Student: The target is a DsrE family protein from Campylobacterales: MKKENLLIVISTDNVDSIMKFPLLYGGVSIPRGYWKRVHIMFWGASIEVAKNNIKVQEKVQLMQKDGVEFSSCIVCAQEYNTVEVFENIGISCNHTGELLNEALQNDTVWATLTV

The starting nanobody, numbered sequentially along its chain, is: QVQLVESGGGSVQAGGSLRLSCAASGRTSSIYGIAWFRQAPGKERENVAVIYFRTGSTYYAESVKGRFTISRDNAKNTVYLQMNSLKPEDTAVYYCAARVDDPDSDDPFSLKWYWGQGTQVTVSS

The two are predicted to dock like this:
């Protein structure tokens, strides 16, 4: 059975790495039908980048209109003081470890990538 | 080549309904999805609703949620925008747009919108 869902966890603080792969491949995946569900998580150092980089924020908002979901670890987001910014641009701040664990343990439905 | 023809625009009193149609022809197999955008005088064009065909994914702008519904008739290559409970602020030119690969980009994952001509919707108070 073909995996239907894609989870991408972004932990790098390198803007080019974020823009050139997870936000590019993830962004085309719903329109082209590669994946039925695409969920992208900001963890660790990537949270500071997403908080401060307008190009990343604008791309996130465009991808949400294509149906891509975004979230961030609430503990990390609180540490970087990003919760309000993220909620304003549609990045849900929650206990993302539950979804991460679900995806990792259910590898018949989920493919997972880390960047 | 893709061709898009919008229809169904017109004038209506506040609280009324209209249904816009976007009929696609030509290379329709190259279309990943159809969106409706609108542009009021002096404002930027805004995305109102999207439907992607392969995933069934839909999007609605917050200002139209609960009032507008995007749908597809697969047999006719036609996408509809049902607009209910119309308000004067919904007055705009409405464009359908097809989501396609960008042939001018060096990046194989680049997409673009192919635009229709637009249809006027006027909601009077």
């Amino acid at each position: 059975m073909k995996k239907e869902n894609l989870l991408i966890v972004i932990s790098t603080d390198n803007v080019d790495s974020i823009m050139k792969f997870p936000l590019l491949y993830g962004g085309v995946s719903i329109p082209r039908g590669y994946w039925k569900r695409v969920h992208i998580m900001f963890w660790g150092a990537s949270i500071e980048v997403a908080k401060n980089n307008i190009k990343v924020q604008e791309k996130v908002q465009l991808m949400q209109k294509d149906g891509v979901e975004f979230s961030s670890c609430i503990v990390c987001a609180q540490e970087y003081n990003t919760v309000e910014v993220f909620e304003n641009i549609g990045i849900s701040c929650n206990h993302t470890g539950e979804l991460l664990n679900e995806a990792l343990q259910n590898d018949t439905v989920w493919a997972t990538l880390t960047v | 080549q893709v061709q898009l023809v919008e229809s169904g625009g017109g004038s209506v009193q506040a609280g009324g309904s209209l249904r816009l149609s976007c009929a696609a022809s030509g290379r329709t197999s190259s279309i990943y999805g159809i969106a409706w955008f609108r542009q009021a005088p002096g404002k930027e064009r805004e995305n109102v609703a999207v439907i992607y065909f392969r995933t069934g994914s839909t999007y609605y702008a917050e200002s139209v949620k609960g009032r507008f519904t995007i749908s597809r008739d697969n047999a006719k290559n036609t996408v509809y925008l049902q607009m209910n409970s119309l308000k004067p602020e919904d007055t705009a030119v409405y464009y359908c747009a097809a989501r396609v690969d960008d042939p001018d980009s060096d990046d194989p994952f680049s997409l673009k919108w192919y635009w229709g001509q637009g249809t006027q919707v006027t909601v009077s108070s």

Tutor: Every structure and outcome here is a computer prediction, and none has been confirmed by experiment.

Student: The binder's R54, in CDR2, touches target R32 and G33 and hydrogen-bonds to R32's backbone. Its R99, in CDR3, forms a salt bridge with target D66. Tell me whether R54G with R99Y affects binding.

Tutor: It seems to: predicted binding weakens sharply, and no reliable pose emerges. Losing either arginine's contacts could be responsible.

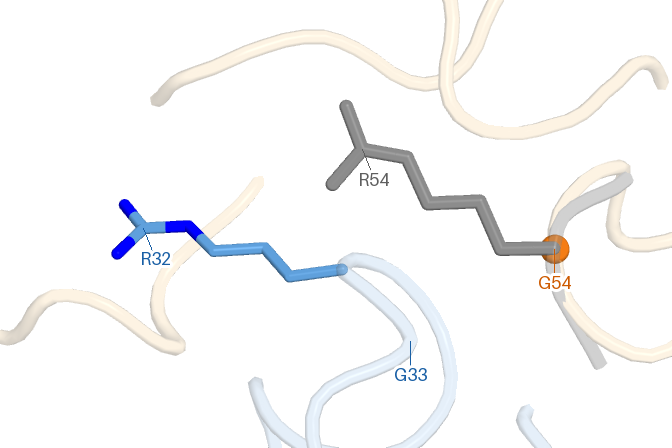
R54G near target R32 and G33, overlaid on the earlier pose, with the old side chain gray, the new residue orange and the target blue. Only one of the repeated predictions is pictured each time, with dashes for its possible hydrogen bonds; the discussion ignores those that don't recur across predictions.

Student: The binder's P108, in CDR3, makes a backbone hydrogen bond to target R32. P108N: keep or toss?

Tutor: Either; predicted binding is about the same, so proline stays. Asparagine keeps the bond, which presumably needs no particular side chain.

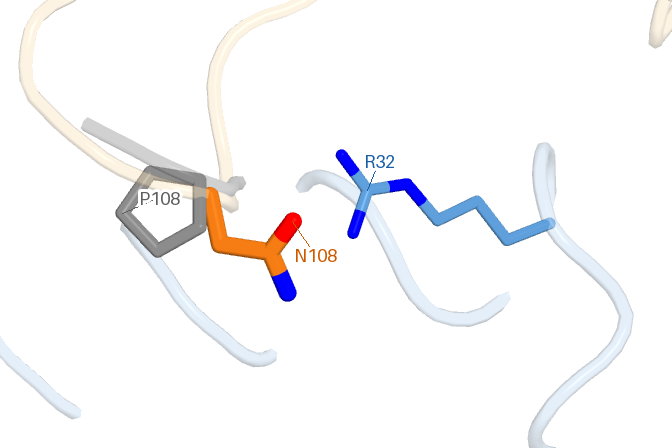
P108N beside target R32.

Student: Back to the arginines contacting target R32, G33 and D66. Is R54G with R99F tolerated without loss of affinity?

Tutor: No, predicted affinity falls steeply, again without a dependable pose. Neither aromatic ring at 99 can supply a positive charge for D66, though R54G clouds both comparisons.

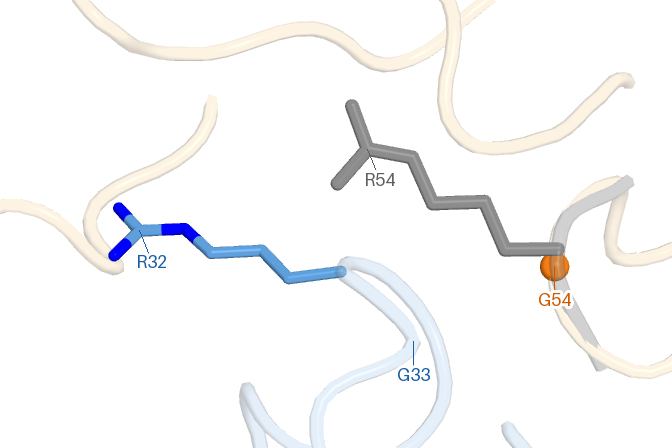
R54G overlaid on the earlier pose, near target R32 and G33.

Student: The binder's Y32, in CDR1, rests on target P31 and R32, while its D101, in CDR3, salt-bridges that arginine. How does the Y32G, D101N mutant compare with the working design?

Tutor: It is predicted to bind far more weakly, and its placement is uncertain. Removing a ring and a charge together may leave target R32 poorly held.

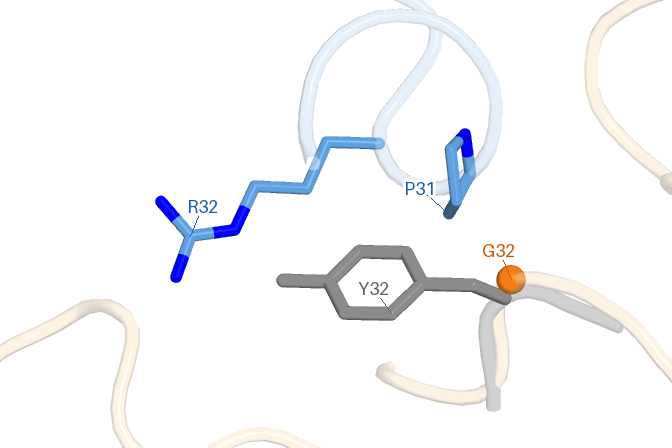
Y32G overlaid on the earlier pose, near target P31 and R32.

Student: The binder's F109, in CDR3, lies against the target's helical L24, Y25 and V28. Claim: F109L makes a better binder. Agree?

Tutor: Disagree; it's predicted to be about equal, so phenylalanine stays. Leucine packs only on V28, but its backbone and the binder's Y32 both gain hydrogen bonds to target R32, which may compensate.

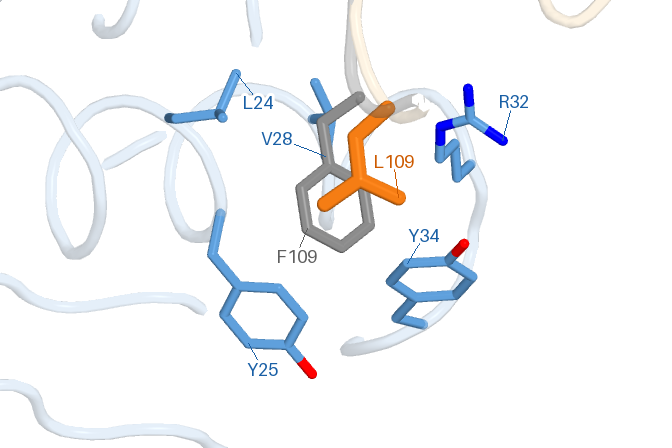
F109L with target L24, Y25, V28, R32 and Y34.

Student: Tell me whether D101E, at the salt bridge to target R32, affects binding.

Tutor: It seems to: modelled binding weakens. The salt bridge survives, so the contacts don't explain it. Perhaps the longer side chain fits less comfortably.

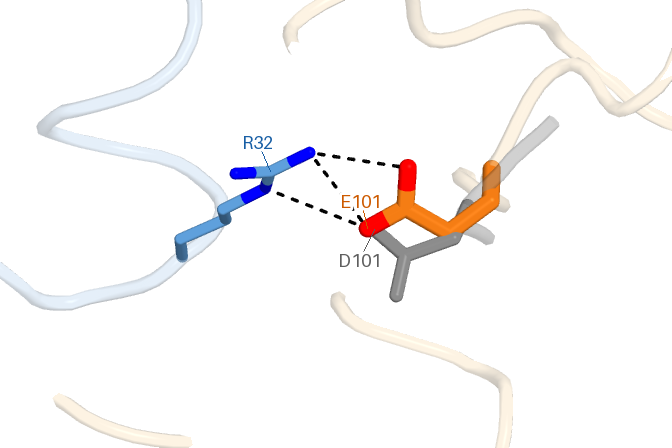
D101E beside target R32.

Student: In CDR2, T55 touches target I30 and G33, and S57 hydrogen-bonds to target D66's backbone. T55K with S57V: keep or toss?

Tutor: Keep; predicted binding improves, and this becomes the working design. K55 lies along the target loop at G33, W35 and K36. V57 trades the hydrogen bond for packing on target I30 and K36, and the binder's Y52 also reaches I30.

Elsewhere, the binder's R54 loses its hydrogen bond and nears the like-charged target K2, while D107 and F109 lose touch with target L24 and Y25, respectively. The added packing probably outweighs this, but neither mutation can claim sole credit.

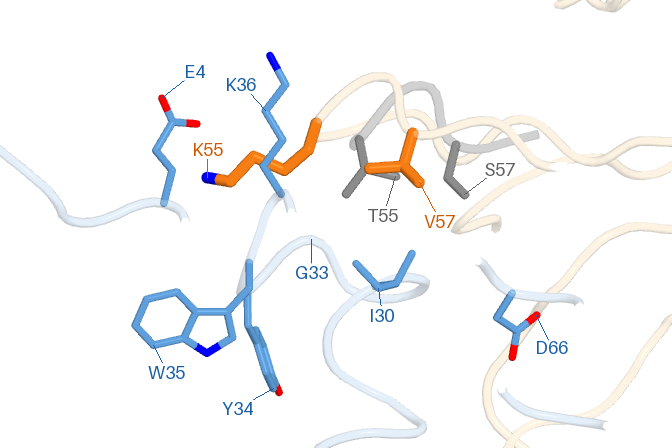
T55K and S57V with target E4, I30, G33, Y34, W35, K36 and D66.

Student: The binder's Y52, in CDR2, packs against target I30, P31 and D66 and hydrogen-bonds to D66. Its Y32 covers target P31 and R32. Is Y32G with Y52E tolerated?

Tutor: No, computed affinity drops greatly, with no trustworthy pose. Both rings leave P31, and the glutamate may also repel D66.

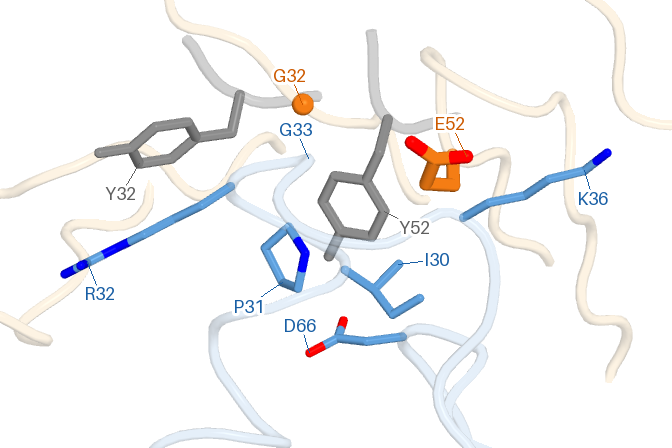
Y52E and Y32G with target I30, P31, R32, G33, K36 and D66.

Student: Take Y52R alone, replacing the ring against target I30, P31 and D66. How does it compare with the working design?

Tutor: It is expected to bind much more weakly, and no convincing pose appears. Arginine could in principle pair with D66, but probably suits the nonpolar I30 and P31 poorly.

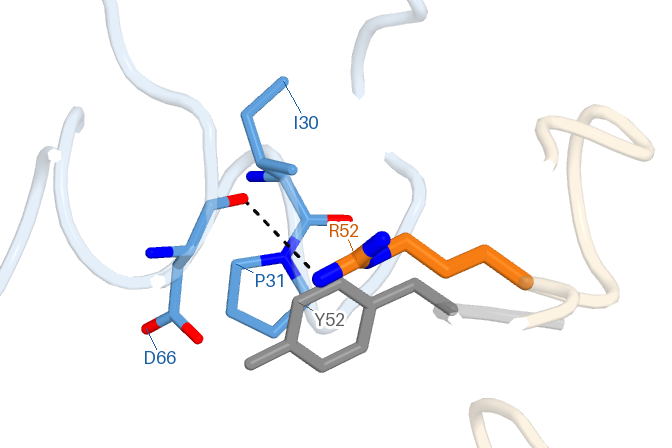
Y52R with target I30, P31 and D66.

Student: Claim: Y52M, at that same site, binds better than the working design. Agree?

Tutor: Disagree; it's predicted to be far worse. Methionine touches all three target residues but lacks the hydrogen bond to D66, and the binder's R54 regaining contact with target R32 doesn't rescue it. Nonpolar bulk alone appears insufficient.

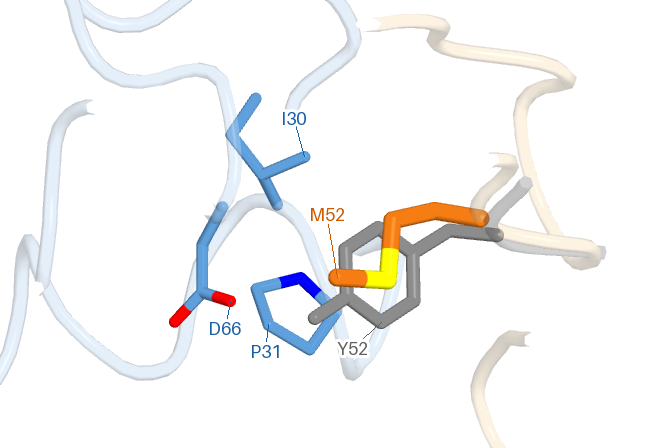
Y52M with target I30, P31 and D66.

Student: The binder's Y32 sits on target P31 and R32, and its F109 now on target L24 and V28. Tell me whether Y32V with F109T affects binding.

Tutor: It seems to: predicted binding weakens. Valine reaches only P31, and threonine makes no lasting contact. Both smaller side chains give up packing, so either could account for the loss.

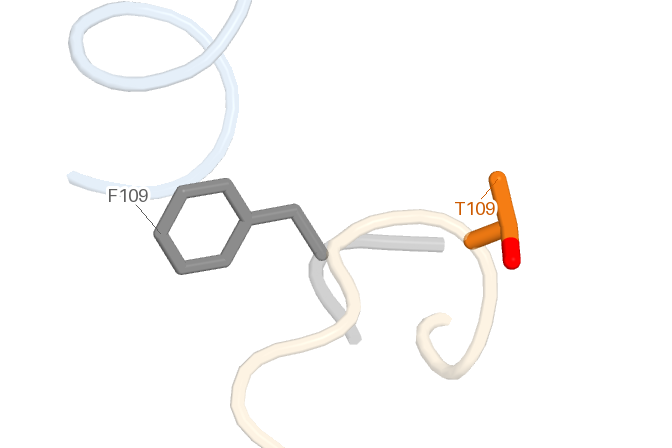
F109T, with the old binder overlaid on the new pose and no target residue close enough to draw.

Student: Y52G removes the side chain that meets target I30, P31 and D66. Keep or toss?

Tutor: Toss; modelled binding is much worse. Glycine has no stable contact, and the binder's V57 loses target K36, although some contacts return elsewhere. Taken together, the mutants at 52 suggest that tyrosine's ring and hydroxyl both matter.

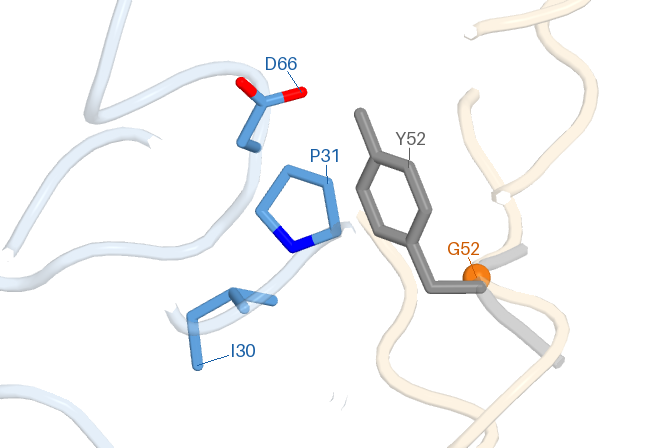
Y52G with target I30, P31 and D66.

Student: Is Y32K alone tolerated, in place of the ring on target P31 and R32?

Tutor: No, predicted affinity is lost. Lysine only grazes P31 and no longer packs on R32, whose charge it shares. As with glycine and valine here, the missing broad ring is a plausible cause.

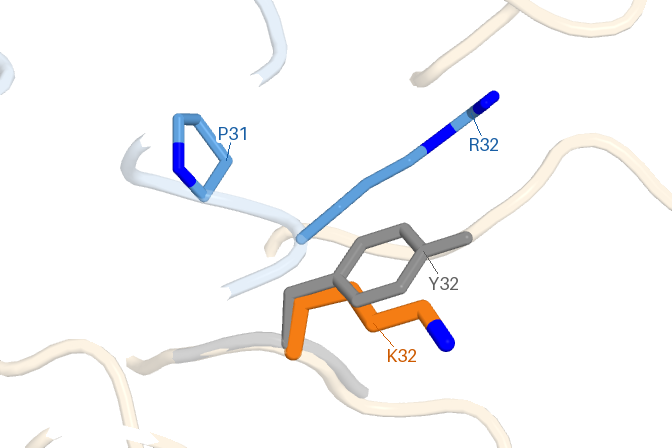
Y32K with target P31 and R32.

Student: D101T removes the charge that pairs with target R32. How does this mutant compare with the working design?

Tutor: It is predicted to bind about equally, so aspartate stays. Threonine hydrogen-bonds to R32 instead. Since glutamate keeps the charge yet fares worse, a short polar side chain may matter more than charge. That also hints that Y32G drives the loss when paired with D101N, though neither is tested alone.

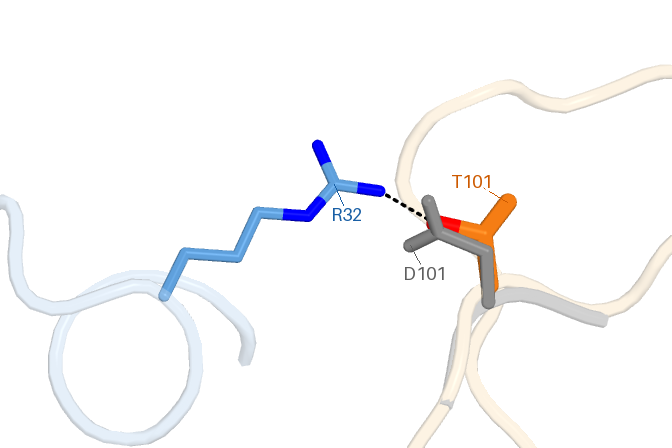
D101T beside target R32.

Student: The binder's K55 lies along target G33, W35 and K36. Claim: K55Y makes a better binder. Agree?

Tutor: Agree, it is predicted to bind better and becomes the working design. Tyrosine touches the same residues, while the binder's V57 loses target K36, so no new contact explains the gain. A flat ring may fit this loop better, and it removes a positive charge near K36.

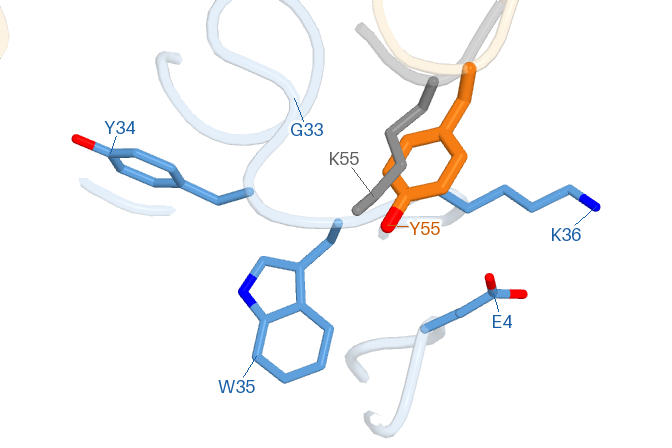
K55Y with target E4, G33, Y34, W35 and K36.

Student: The binder's L111, in CDR3, nestles against target V28 and P31. Tell me whether L111V affects binding.

Tutor: It seems to: computed binding weakens. Valine loses both contacts and merely brushes target R32. It is probably too short to reach that nonpolar patch.

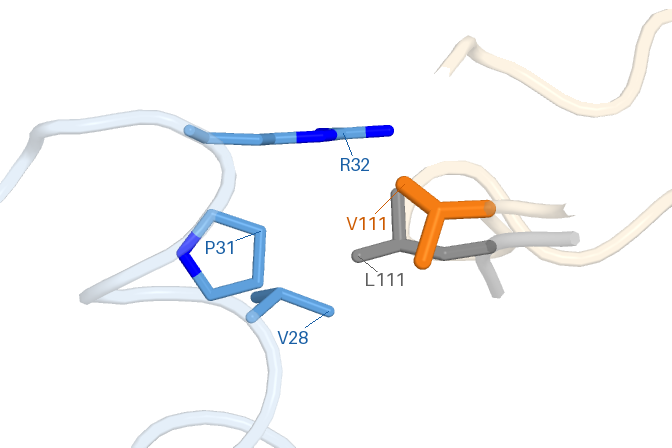
L111V with target V28, P31 and R32.

Student: In CDR2, Y55 covers target G33, W35 and K36, and Y59 leans on target K65. Y55P with Y59R: keep or toss?

Tutor: Toss; predicted binding is far worse, and the pose is unresolved. Proline could distort CDR2, and arginine could repel K65, but their effects can't be separated.

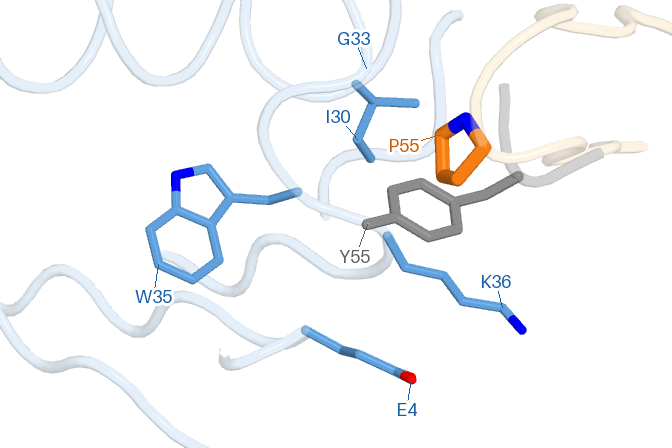
Y55P with target E4, I30, G33, W35 and K36.

Student: Is Y55R with R99K tolerated? That changes the ring on the target's G33 loop and the salt bridge partner of target D66.

Tutor: No, predicted affinity declines. Yet R55 keeps the packing, adds a salt bridge to target E4 and hydrogen-bonds to the backbone of G33 and Y34, while K99 still pairs with D66. The contacts don't account for the loss. A positive charge near target K36 may cost something, or lysine may hold D66 less well.

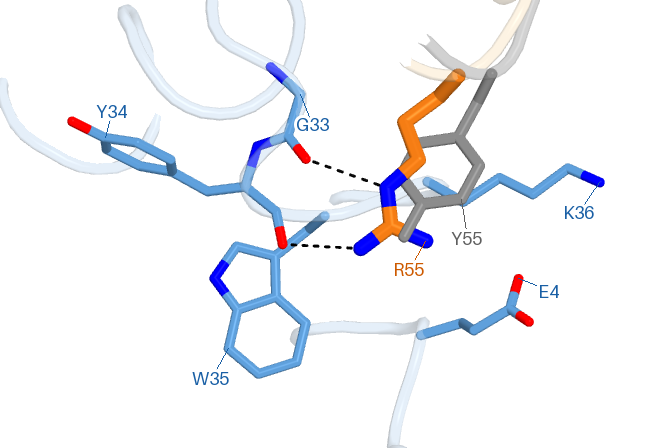
Y55R with target E4, G33, Y34, W35 and K36.

Student: The binder's R54 now touches only target G33, and P108 has its backbone bond to target R32. How does R54G with P108K compare with the working design?

Tutor: Predicted binding is about the same, so neither is carried forward. G54 scarcely meets G33, K108 keeps the backbone bond, and the binder's Y55 gains contact with target E4. This points toward R99 as the costly loss in the earlier R54G pairs, although R54 had more contacts in that background.

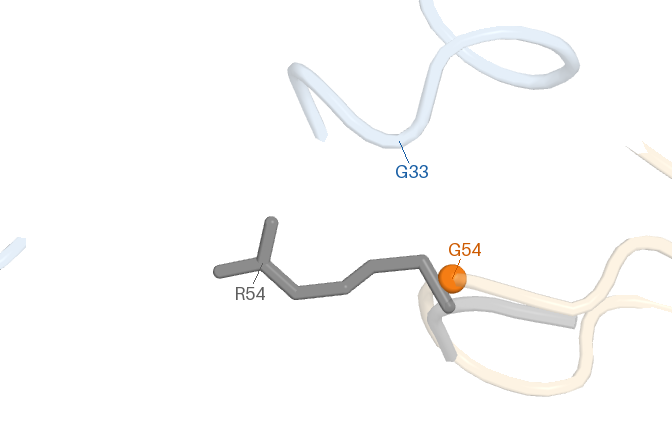
R54G beside target G33.

Student: Which design comes out best overall?

Tutor: The one carrying T55Y and S57V, which is predicted to bind better than the start, with moderate confidence in its interface: QVQLVESGGGSVQAGGSLRLSCAASGRTSSIYGIAWFRQAPGKERENVAVIYFRYGVTYYAESVKGRFTISRDNAKNTVYLQMNSLKPEDTAVYYCAARVDDPDSDDPFSLKWYWGQGTQVTVSS

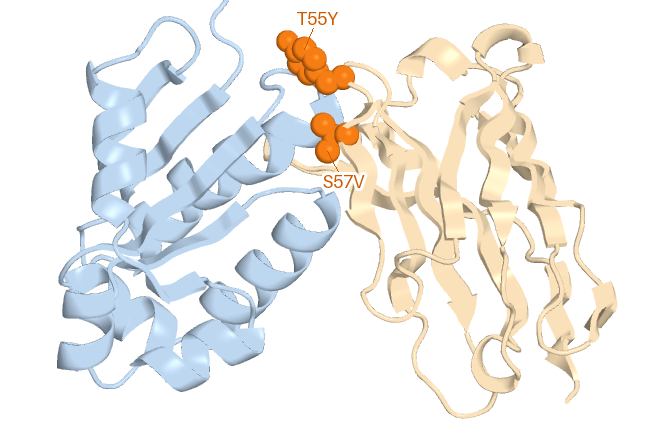
The final complex, with the target pale blue, the binder pale orange and side chains that differ from the start as orange spheres.

Student: What does this target want from a binder?

Tutor: The predictions favor close packing around the target's helical V28, I30, P31 and R32, with polar partners for D66. The clearest preference is tyrosine at binder position 52, covering I30 and P31 while hydrogen-bonding to D66. They also favor tyrosine at 32 over P31 and R32, and leucine's reach at 111. Tyrosine at 55 suits the target's G33 to K36 loop, accompanied by valine at 57 on I30.

Position 101 appears to want a short polar partner for target R32, and 109 a sizeable hydrophobic side chain, either phenylalanine or leucine. R99 and Y59 look worth retaining, though they change only in double mutants. Position 108, which binds through its backbone, seems permissive, as does 54 in the final design.

The predictions argue against replacing the tyrosines at 32 and 52, shortening 111, lengthening 101 to glutamate, or assuming that extra salt bridges and hydrogen bonds make a better binder.